The starting design is a 63-residue, three-helix minibinder directed against putative thiol methyltransferase 2 from Smittium.

Target sequence: MAEDRKEYNEFWEKKWVANETYWDIGKMQVALKELIEENKFPLPKGNCLVPGCGRGYDAIFFAQQGFKTIGLDVSVSARNAAISLAKQHDILPGLLEFVTDDFYTFEPPASLFQVAYDYTFLSIIKPKDRHLWGQRYAELISPGGYLITLIFPIDFGADDGNIPPFKLNIKMCHEALDMNFTLVYEDTDPPKDPERDSACIMAIWKRVLPLKGSSL

Starting binder: SLAKELHNNIADFKDQEEFLEAIEKAIKQTTKPSDIRMLKMIGSFSKPYFEKKKEKEEEEEKQ

Backbone model:
Amino acid sequence: MAEDRKEYNEFWEKKWVANETYWDIGKMQVALKELIEENKFPLPKGNCLVPGCGRGYDAIFFAQQGFKTIGLDVSVSARNAAISLAKQHDILPGLLEFVTDDFYTFEPPASLFQVAYDYTFLSIIKPKDRHLWGQRYAELISPGGYLITLIFPIDFGADDGNIPPFKLNIKMCHEALDMNFTLVYEDTDPPKDPERDSACIMAIWKRVLPLKGSSL
Amino acid sequence: SLAKELHNNIADFKDQEEFLEAIEKAIKQTTKPSDIRMLKMIGSFSKPYFEKKKEKEEEEEKQ
């Protein structure tokens, strides 16, 4: 686990240092913009987590919308790029922070997160580890809070652990999330950017109260 | 697309050099920016796969 995490961290930092960030299309996701600005699903304006935030386009957007946002990435170079980009935007003090840390071990705020957003983070996690990803979100998101998954890619990508990105579908998300979440929103044809015109699914999952072994 | 084909068939390549040569050829035949971006991304991510493949082949040769 620790050795796998070190290799993972070194791999992503090397990509950022070499400027090999080909996944970065230079802008936030139009599907997310539509979801939030058209209020297609009402979300609480609380603590918001964006793991694997990269240069931070989507994290910056959440902060602009009034969410108290943490952009999380394992790469220090990504964090520095995100801080630099954020300076070009008008963000109210206290609404945006970029953190270099491990998704699985970092310390959340005491009130946890009311919203989290996953885009191109699940698709780089090895298929064998998807259950850990789902369990970790259940630890980070307060009961009654929400996980937003922009599920991509769904029409290409590896089916196994060869190289990322790994192909996804809603069934894989159910398998990873249903222990602690209920699907409450699904758009199977959200708007797409021409530079990323492959199919995707916008889905929102509500963190339920712990039903098994719940203590009051 | 050529990106999808190369991604799904990475096992058909002997080593990273051969794979990256195929990636470069595919980029030259591709005009759609999103496909070029995907080809570059797949090529950039291929090193750990071929390192693992080489290790497996060396273990099998020792039998």

The binder's third helix lies across target Phe11, Trp12, Tyr22 and Trp23, with its beginning near the target loop that carries Glu195 and Asp197. The first helix meets another target loop around Phe156 and Ile163. All structures and binding effects described here are computed, not measured.

The first variant combines K4F, N8K, L20E and M38W. Binder Lys4 and Met38 rest against target Phe156, while binder Asn8 only grazes the target and Leu20 has no lasting contact. Predicted binding is essentially unchanged, and the edits are dropped. The tryptophan reaches target Phe152 and Pro165 as well as Phe156, but wider coverage brings no net benefit in this combination.

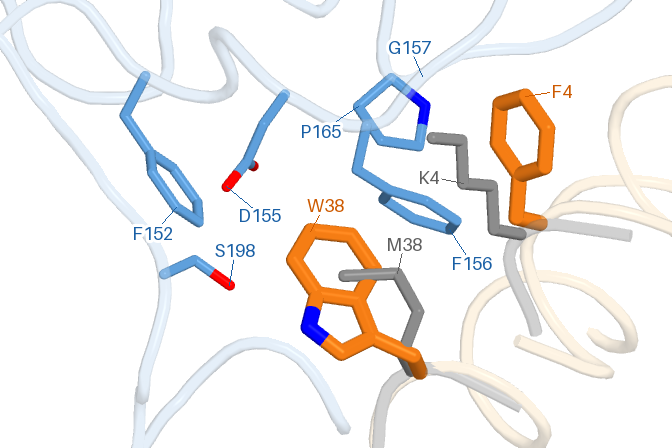
M38W and K4F near target Phe152, Phe156 and Pro165, with old side chains gray, new ones orange and target residues blue. Dashes in these pictures mark polar contacts in a single prediction; the discussion ignores those that don't recur across predictions.

K4D reverses the charge of the first-helix lysine lying against target Phe156. The edit is predicted to improve binding and is kept. The aspartate forms a salt bridge with target Lys167, so pairing opposite charges is the likely source of the gain.

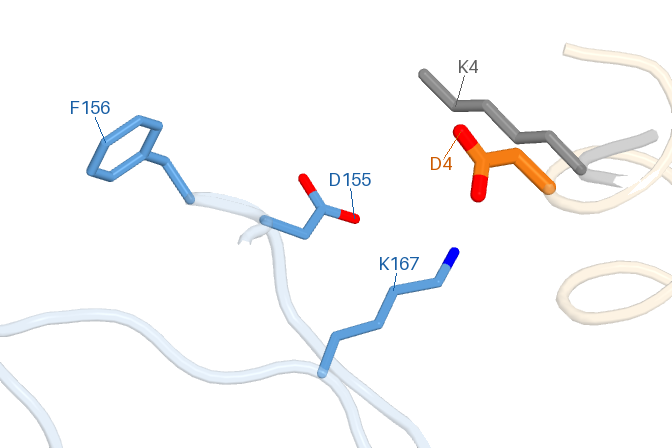
K4D beside target Asp155, Phe156 and Lys167.

S34P, M38I, F45K and P48V all alter the third helix. Binder Ser34 touches target Arg196 and Asp197, Met38 meets target Phe152 and Pro165, Phe45 sits among target Phe11, Trp12, Trp23, Pro164 and Pro165, and Pro48 covers target Phe11. Predicted binding falls far below that of the best design so far, and the variant cannot be placed reliably. Burying a charged lysine among rings may be costly, though any of the edits could contribute.

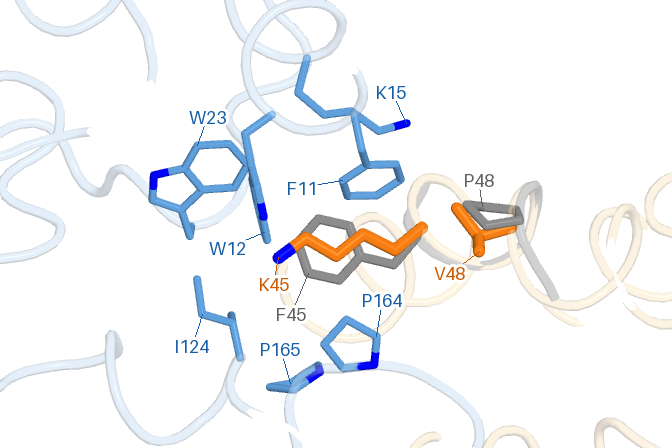
F45K and P48V overlaid on the earlier pose, near target Phe11, Trp12 and Trp23.

F45I changes only the phenylalanine in that cluster of target rings. It is expected to reduce affinity. Isoleucine still touches target Phe11, Trp12 and Pro164 but misses Trp23 and Pro165. The smaller side chain probably gives up packing without offering a hydrogen bond in return.

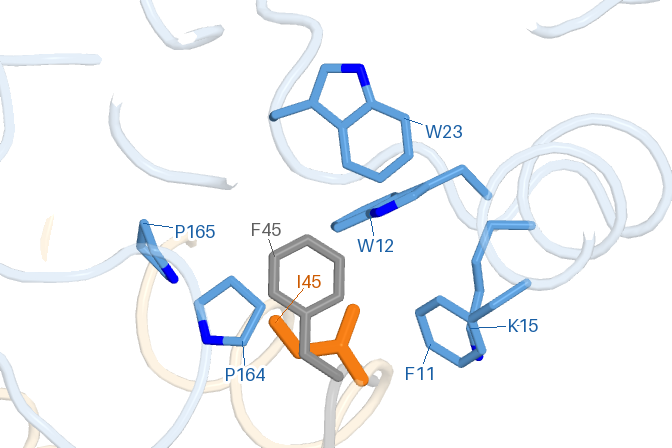
F45I among target Phe11, Trp12, Trp23 and Pro164.

I10D puts a carboxylate in place of a first-helix isoleucine that leans on target Asn162 and Ile163. Predicted binding is improved, and I10D joins K4D in the best design so far. The aspartate hydrogen-bonds to the backbone of both target residues and to the Asn162 side chain, and also touches target Gly161. This loop apparently offers polar groups that a hydrocarbon cannot satisfy.

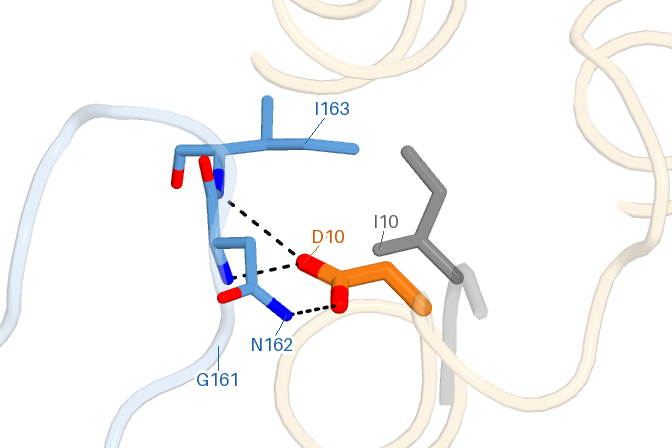
I10D against target Gly161, Asn162 and Ile163.

The next variant carries H7F, R37I, K40Y and I42Y. Binder His7 hydrogen-bonds to the target backbone at Ile163 and Pro165. Binder Arg37 does so at Tyr22, Asp24 and Glu195, and also pairs with the Glu195 charge. Binder Lys40 lies on target Tyr22, and Ile42 is at the edge of contact. Predicted binding is greatly reduced, with no dependable bound arrangement. Losing the histidine and arginine hydrogen bonds is a plausible cause, but the edits cannot be separated.

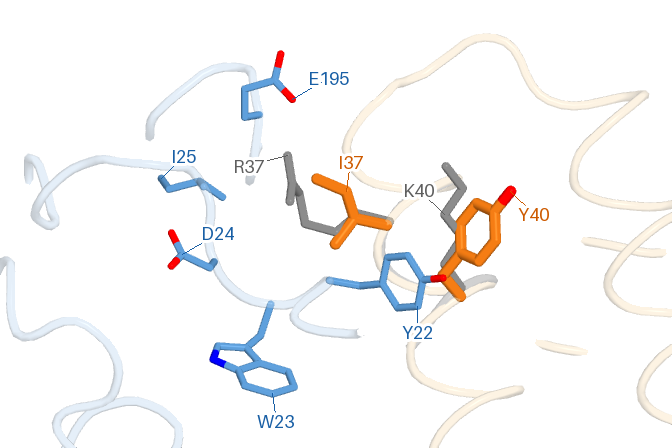
R37I and K40Y overlaid on the earlier pose, near target Tyr22, Asp24 and Glu195.

S44M replaces a third-helix serine that hydrogen-bonds to target Lys15 and Glu20 and touches Tyr22. It is predicted to impair binding. Methionine contacts the same residues and reaches target Trp23, but the hydrogen bonds vanish and binder Phe45 loses its own contact with that tryptophan. Extra bulk seems a poor exchange for the hydroxyl.

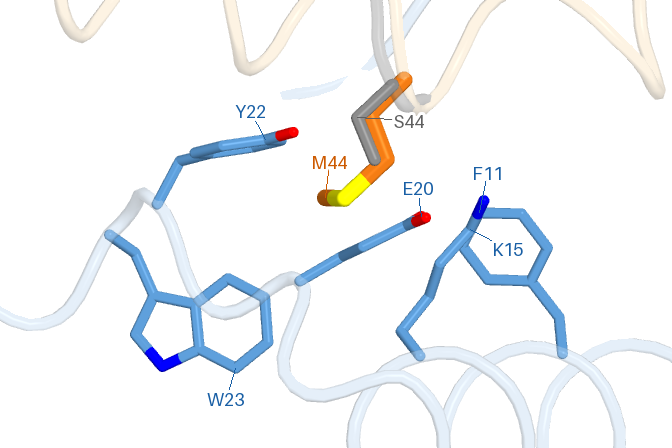
S44M near target Lys15, Glu20, Tyr22 and Trp23.

Another variant joins S44W at that serine with P33Y, I42F and Y49Q. Binder Pro33 and Ile42 only brush the target, whereas Tyr49 rests on target Asn162 and Ile163. The set is expected to reduce affinity sharply, and no convincing complex emerges. The new rings may crowd the interface, although there are no contacts to confirm this.

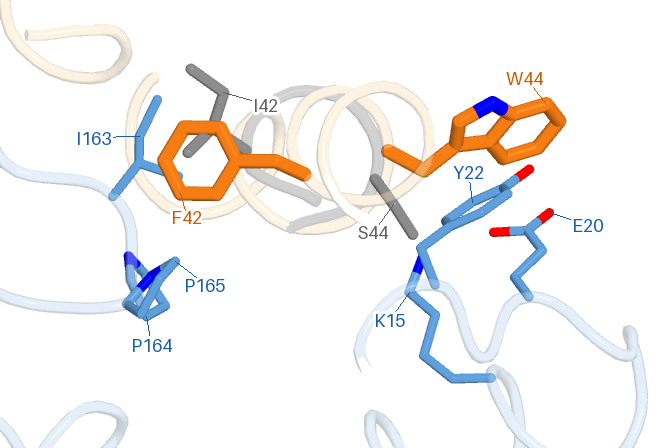
S44W and I42F overlaid on the earlier pose, near target Lys15, Glu20 and Ile163.

D10G removes the side chain that hydrogen-bonds to target Asn162 and Ile163. Predicted binding is reduced. Glycine retains only a glancing contact with Ile163, which supports a direct role for the aspartate's bonds. Its flexibility may also loosen the helix.

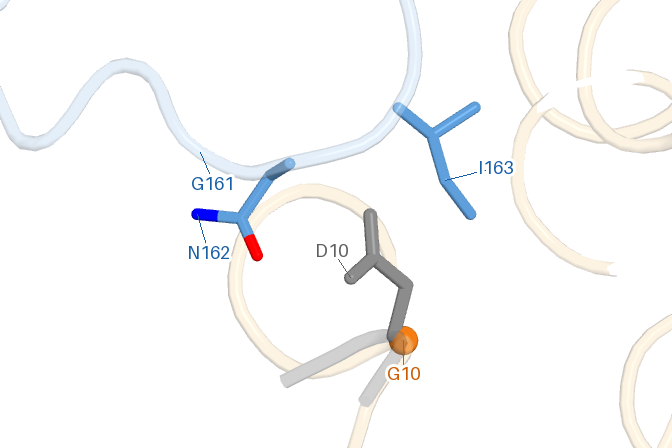
D10G beside target Gly161, Asn162 and Ile163.

D4K returns lysine to the position paired with target Lys167. The edit is predicted to impair binding. Lysine settles on target Phe156 and hydrogen-bonds to the Asp155 backbone, but the salt bridge is gone, as is a hydrogen bond from binder Asn8 to target Lys167. Engaging that positive charge appears to be worth more.

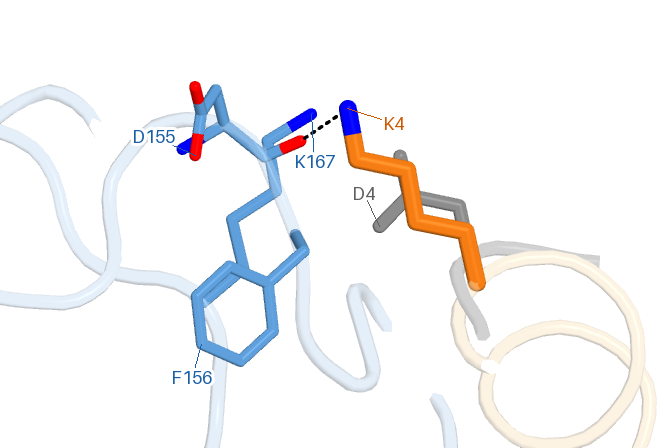
D4K near target Asp155, Phe156 and Lys167.

N8Y, D10H, R37Y and M38F introduce rings at binder positions that meet target Lys167, Asn162, Glu195 and Pro165, respectively. Together they are expected to reduce affinity. Each new residue finds partners: binder Tyr8 hydrogen-bonds to target Asp155, His10 to target Asp160 and Asn162, and Phe38 touches target Pro165 and Lys167. Binder Tyr37 lies against target Trp23, Phe152 and Arg196. These contacts probably fail to repay the lost backbone bonds and salt bridge.

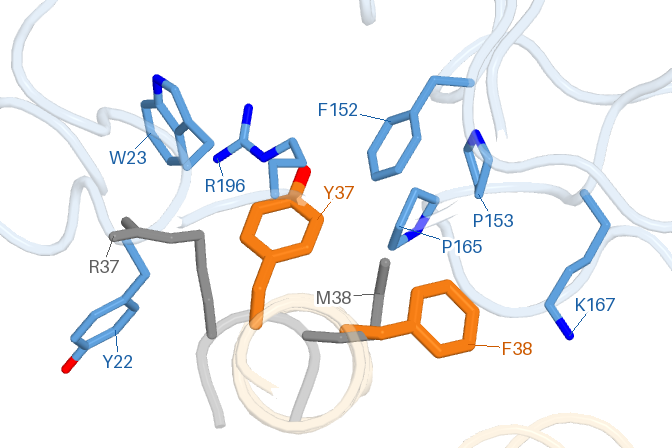
R37Y and M38F among target Trp23, Phe152, Pro165 and Arg196.

D10M, F19W, M38F and M41P come next. Binder Asp10 and the second-helix Phe19 both meet target Ile163, Met38 touches target Phe152, Pro153 and Pro165, and Met41 covers target Tyr22 and Trp23. Predicted binding is severely reduced, and the binder's placement becomes uncertain. A proline within the third helix could distort it, compounding the loss of the aspartate's hydrogen bonds.

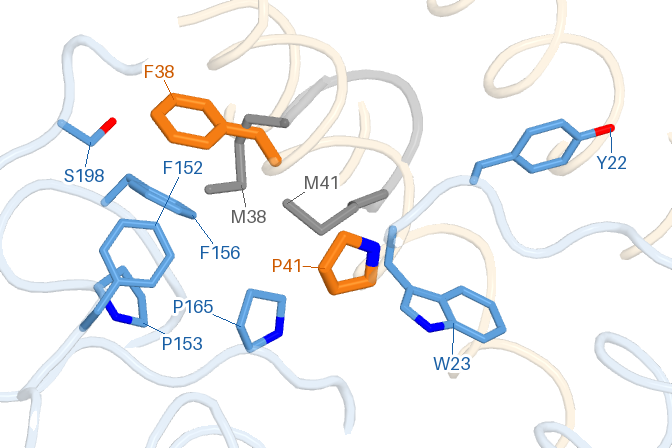
M38F and M41P with target Tyr22, Trp23, Phe152 and Pro165.

A further variant makes D10P, K32L, S34T and F50N. Besides the aspartate at target Asn162, it replaces binder Lys32, which hydrogen-bonds to the target Asp197 backbone, Ser34, which adjoins target Arg196 and Asp197, and Phe50, which skims target Ile163. It is predicted to impair binding greatly. Binder Pro10 makes no hydrogen bonds, Leu32 and Asn50 have no stable partners, and Thr34 shifts toward target Glu195. The unedited binder Arg37 also loses its salt bridge and its bonds to target Tyr22 and Asp24, suggesting that the disturbance spreads.

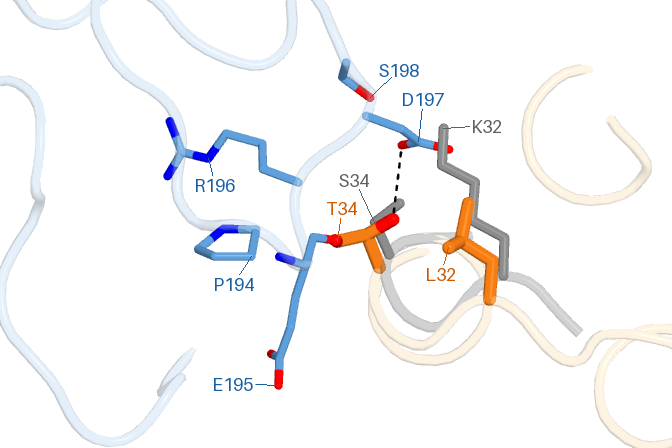
S34T and K32L beside target Glu195, Arg196 and Asp197.

S34V alone replaces the serine next to target Arg196 and Asp197. Predicted binding is reduced. Valine contacts target Glu195 and Arg196 instead, and across the interface binder Asp4, His7 and Asn8 all let go of target Lys167. A branched side chain here may nudge the whole binder out of position.

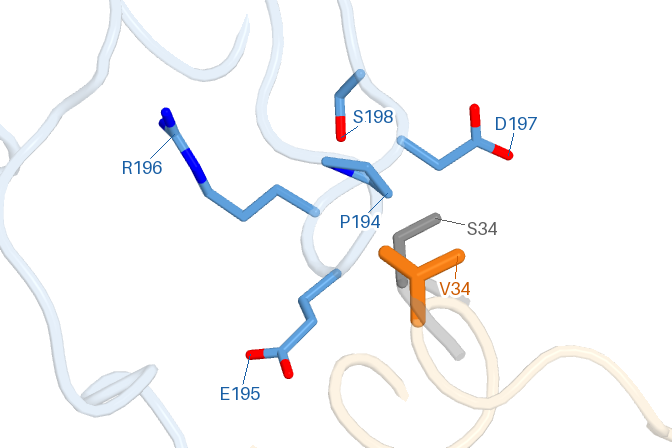
S34V against target Glu195, Arg196 and Asp197.

D4A, K32R, S34E and S46G alter residues that touch target Lys167, Asp197, Arg196 and Ile163, in that order. The combination is expected to reduce affinity substantially. Binder Arg32 and Glu34 gain salt bridges to target Asp197 and Arg196, yet Ala4 loses contact, Gly46 nearly does, and the first helix releases target Lys167. The new charge pairs seem unable to offset these losses.

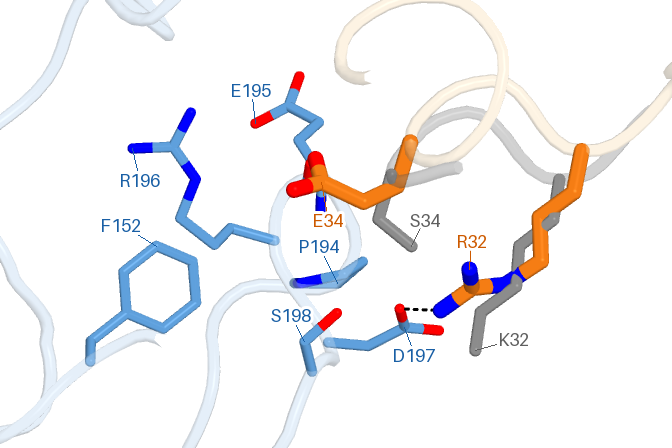
S34E and K32R near target Arg196 and Asp197.

R37K keeps the positive charge of the arginine that links target Glu195 with the backbone of Tyr22 and Asp24. Predicted binding is greatly reduced. Lysine scarcely reaches target Tyr22 and Glu195, and the salt bridge from binder Asp4 disappears too. The site probably depends on arginine's longer reach and its flat guanidinium group, which donates hydrogen bonds in several directions.

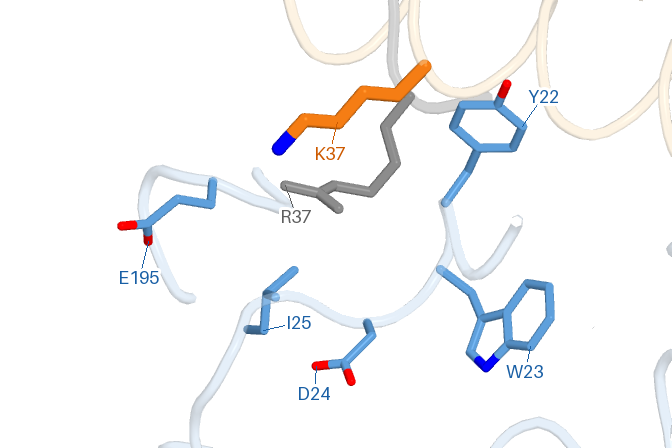
R37K among target Tyr22, Asp24 and Glu195.

N8D, P33K, I42L and F45N are made together. Binder Asn8 hydrogen-bonds to target Lys167, Pro33 and Ile42 make only faint contacts, and Phe45 occupies the target's aromatic cluster. This variant is expected to enhance affinity and becomes the best design so far. Binder Asp8 and Lys33 form salt bridges with target Lys167 and Glu195, respectively, and Leu42 settles against target Ile163. Binder Asn45 leaves the tryptophans but still touches target Phe11 and hydrogen-bonds to the Pro164 backbone. Better charge pairing and the new bond may outweigh the lost packing, though no single edit can be credited.

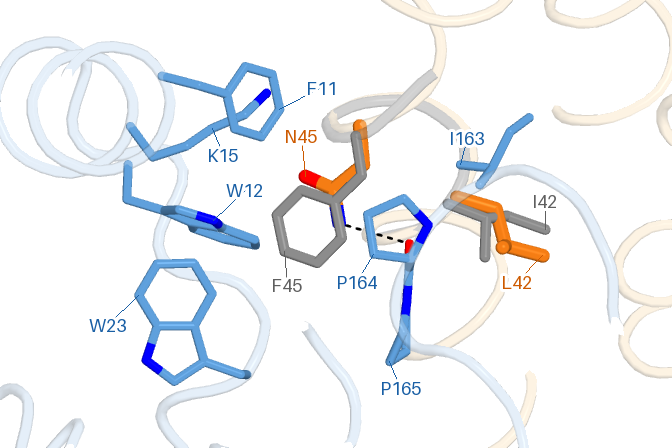
F45N and I42L near target Phe11, Ile163 and Pro164.

S44L, made on this updated design, replaces the serine bonded to target Lys15 and Glu20. It is predicted to impair binding severely. Leucine touches only target Trp23, while binder Met41 slips off target Tyr22 and binder Asn45 off target Phe11. As with methionine, a larger nonpolar group appears unsuited to this polar spot.

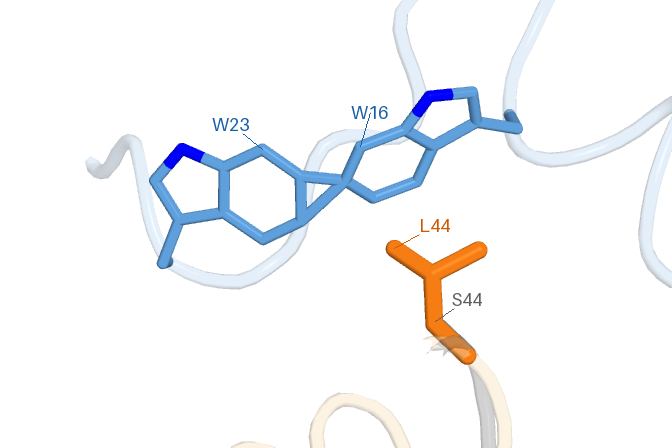
S44L near target Trp16 and Trp23, with the old binder overlaid on the new pose.

The best design overall carries K4D, N8D, I10D, P33K, I42L and F45N. Its interface is modelled with confidence, and its predicted binding is greatly improved over the start.

Final binder: SLADELHDNDADFKDQEEFLEAIEKAIKQTTKKSDIRMLKMLGSNSKPYFEKKKEKEEEEEKQ

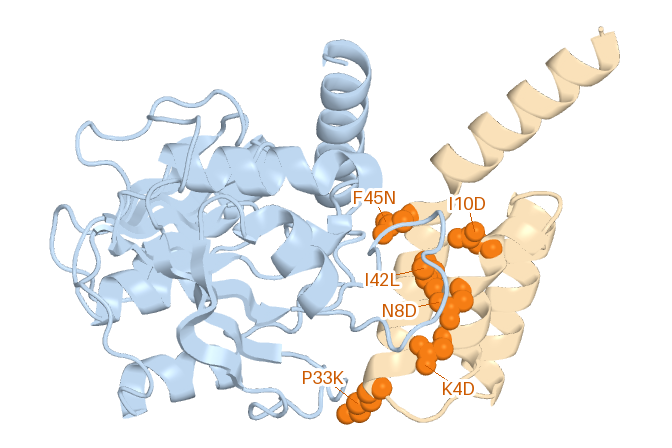
The final complex, with the target pale blue, the binder pale orange and side chains that differ from the start as orange spheres.

Against this target, the predictions favor precisely placed polar groups around a modest hydrophobic surface. Single edits give the clearest support to arginine at binder position 37, spanning target Tyr22 and Glu195; aspartate at 4, facing target Lys167; and aspartate at 10, bonding to the target backbone at Asn162 and Ile163. They also favor a small serine at 44, for target Lys15 and Glu20, and at 34, beside target Arg196. Binder Asp8, Lys33, Leu42 and Asn45 are supported only as a group. Binder Met38, Met41, Pro48 and Tyr49 supply packing in the model, although none is varied alone.

The predictions disfavor lysine as a stand-in for binder Arg37, a positive charge at 4, loss of the carboxylate at 10, larger nonpolar side chains at 34 or 44, and isoleucine in place of phenylalanine at 45. New prolines in the helices and batches of added aromatic rings also look unpromising, though that evidence comes only from combined edits.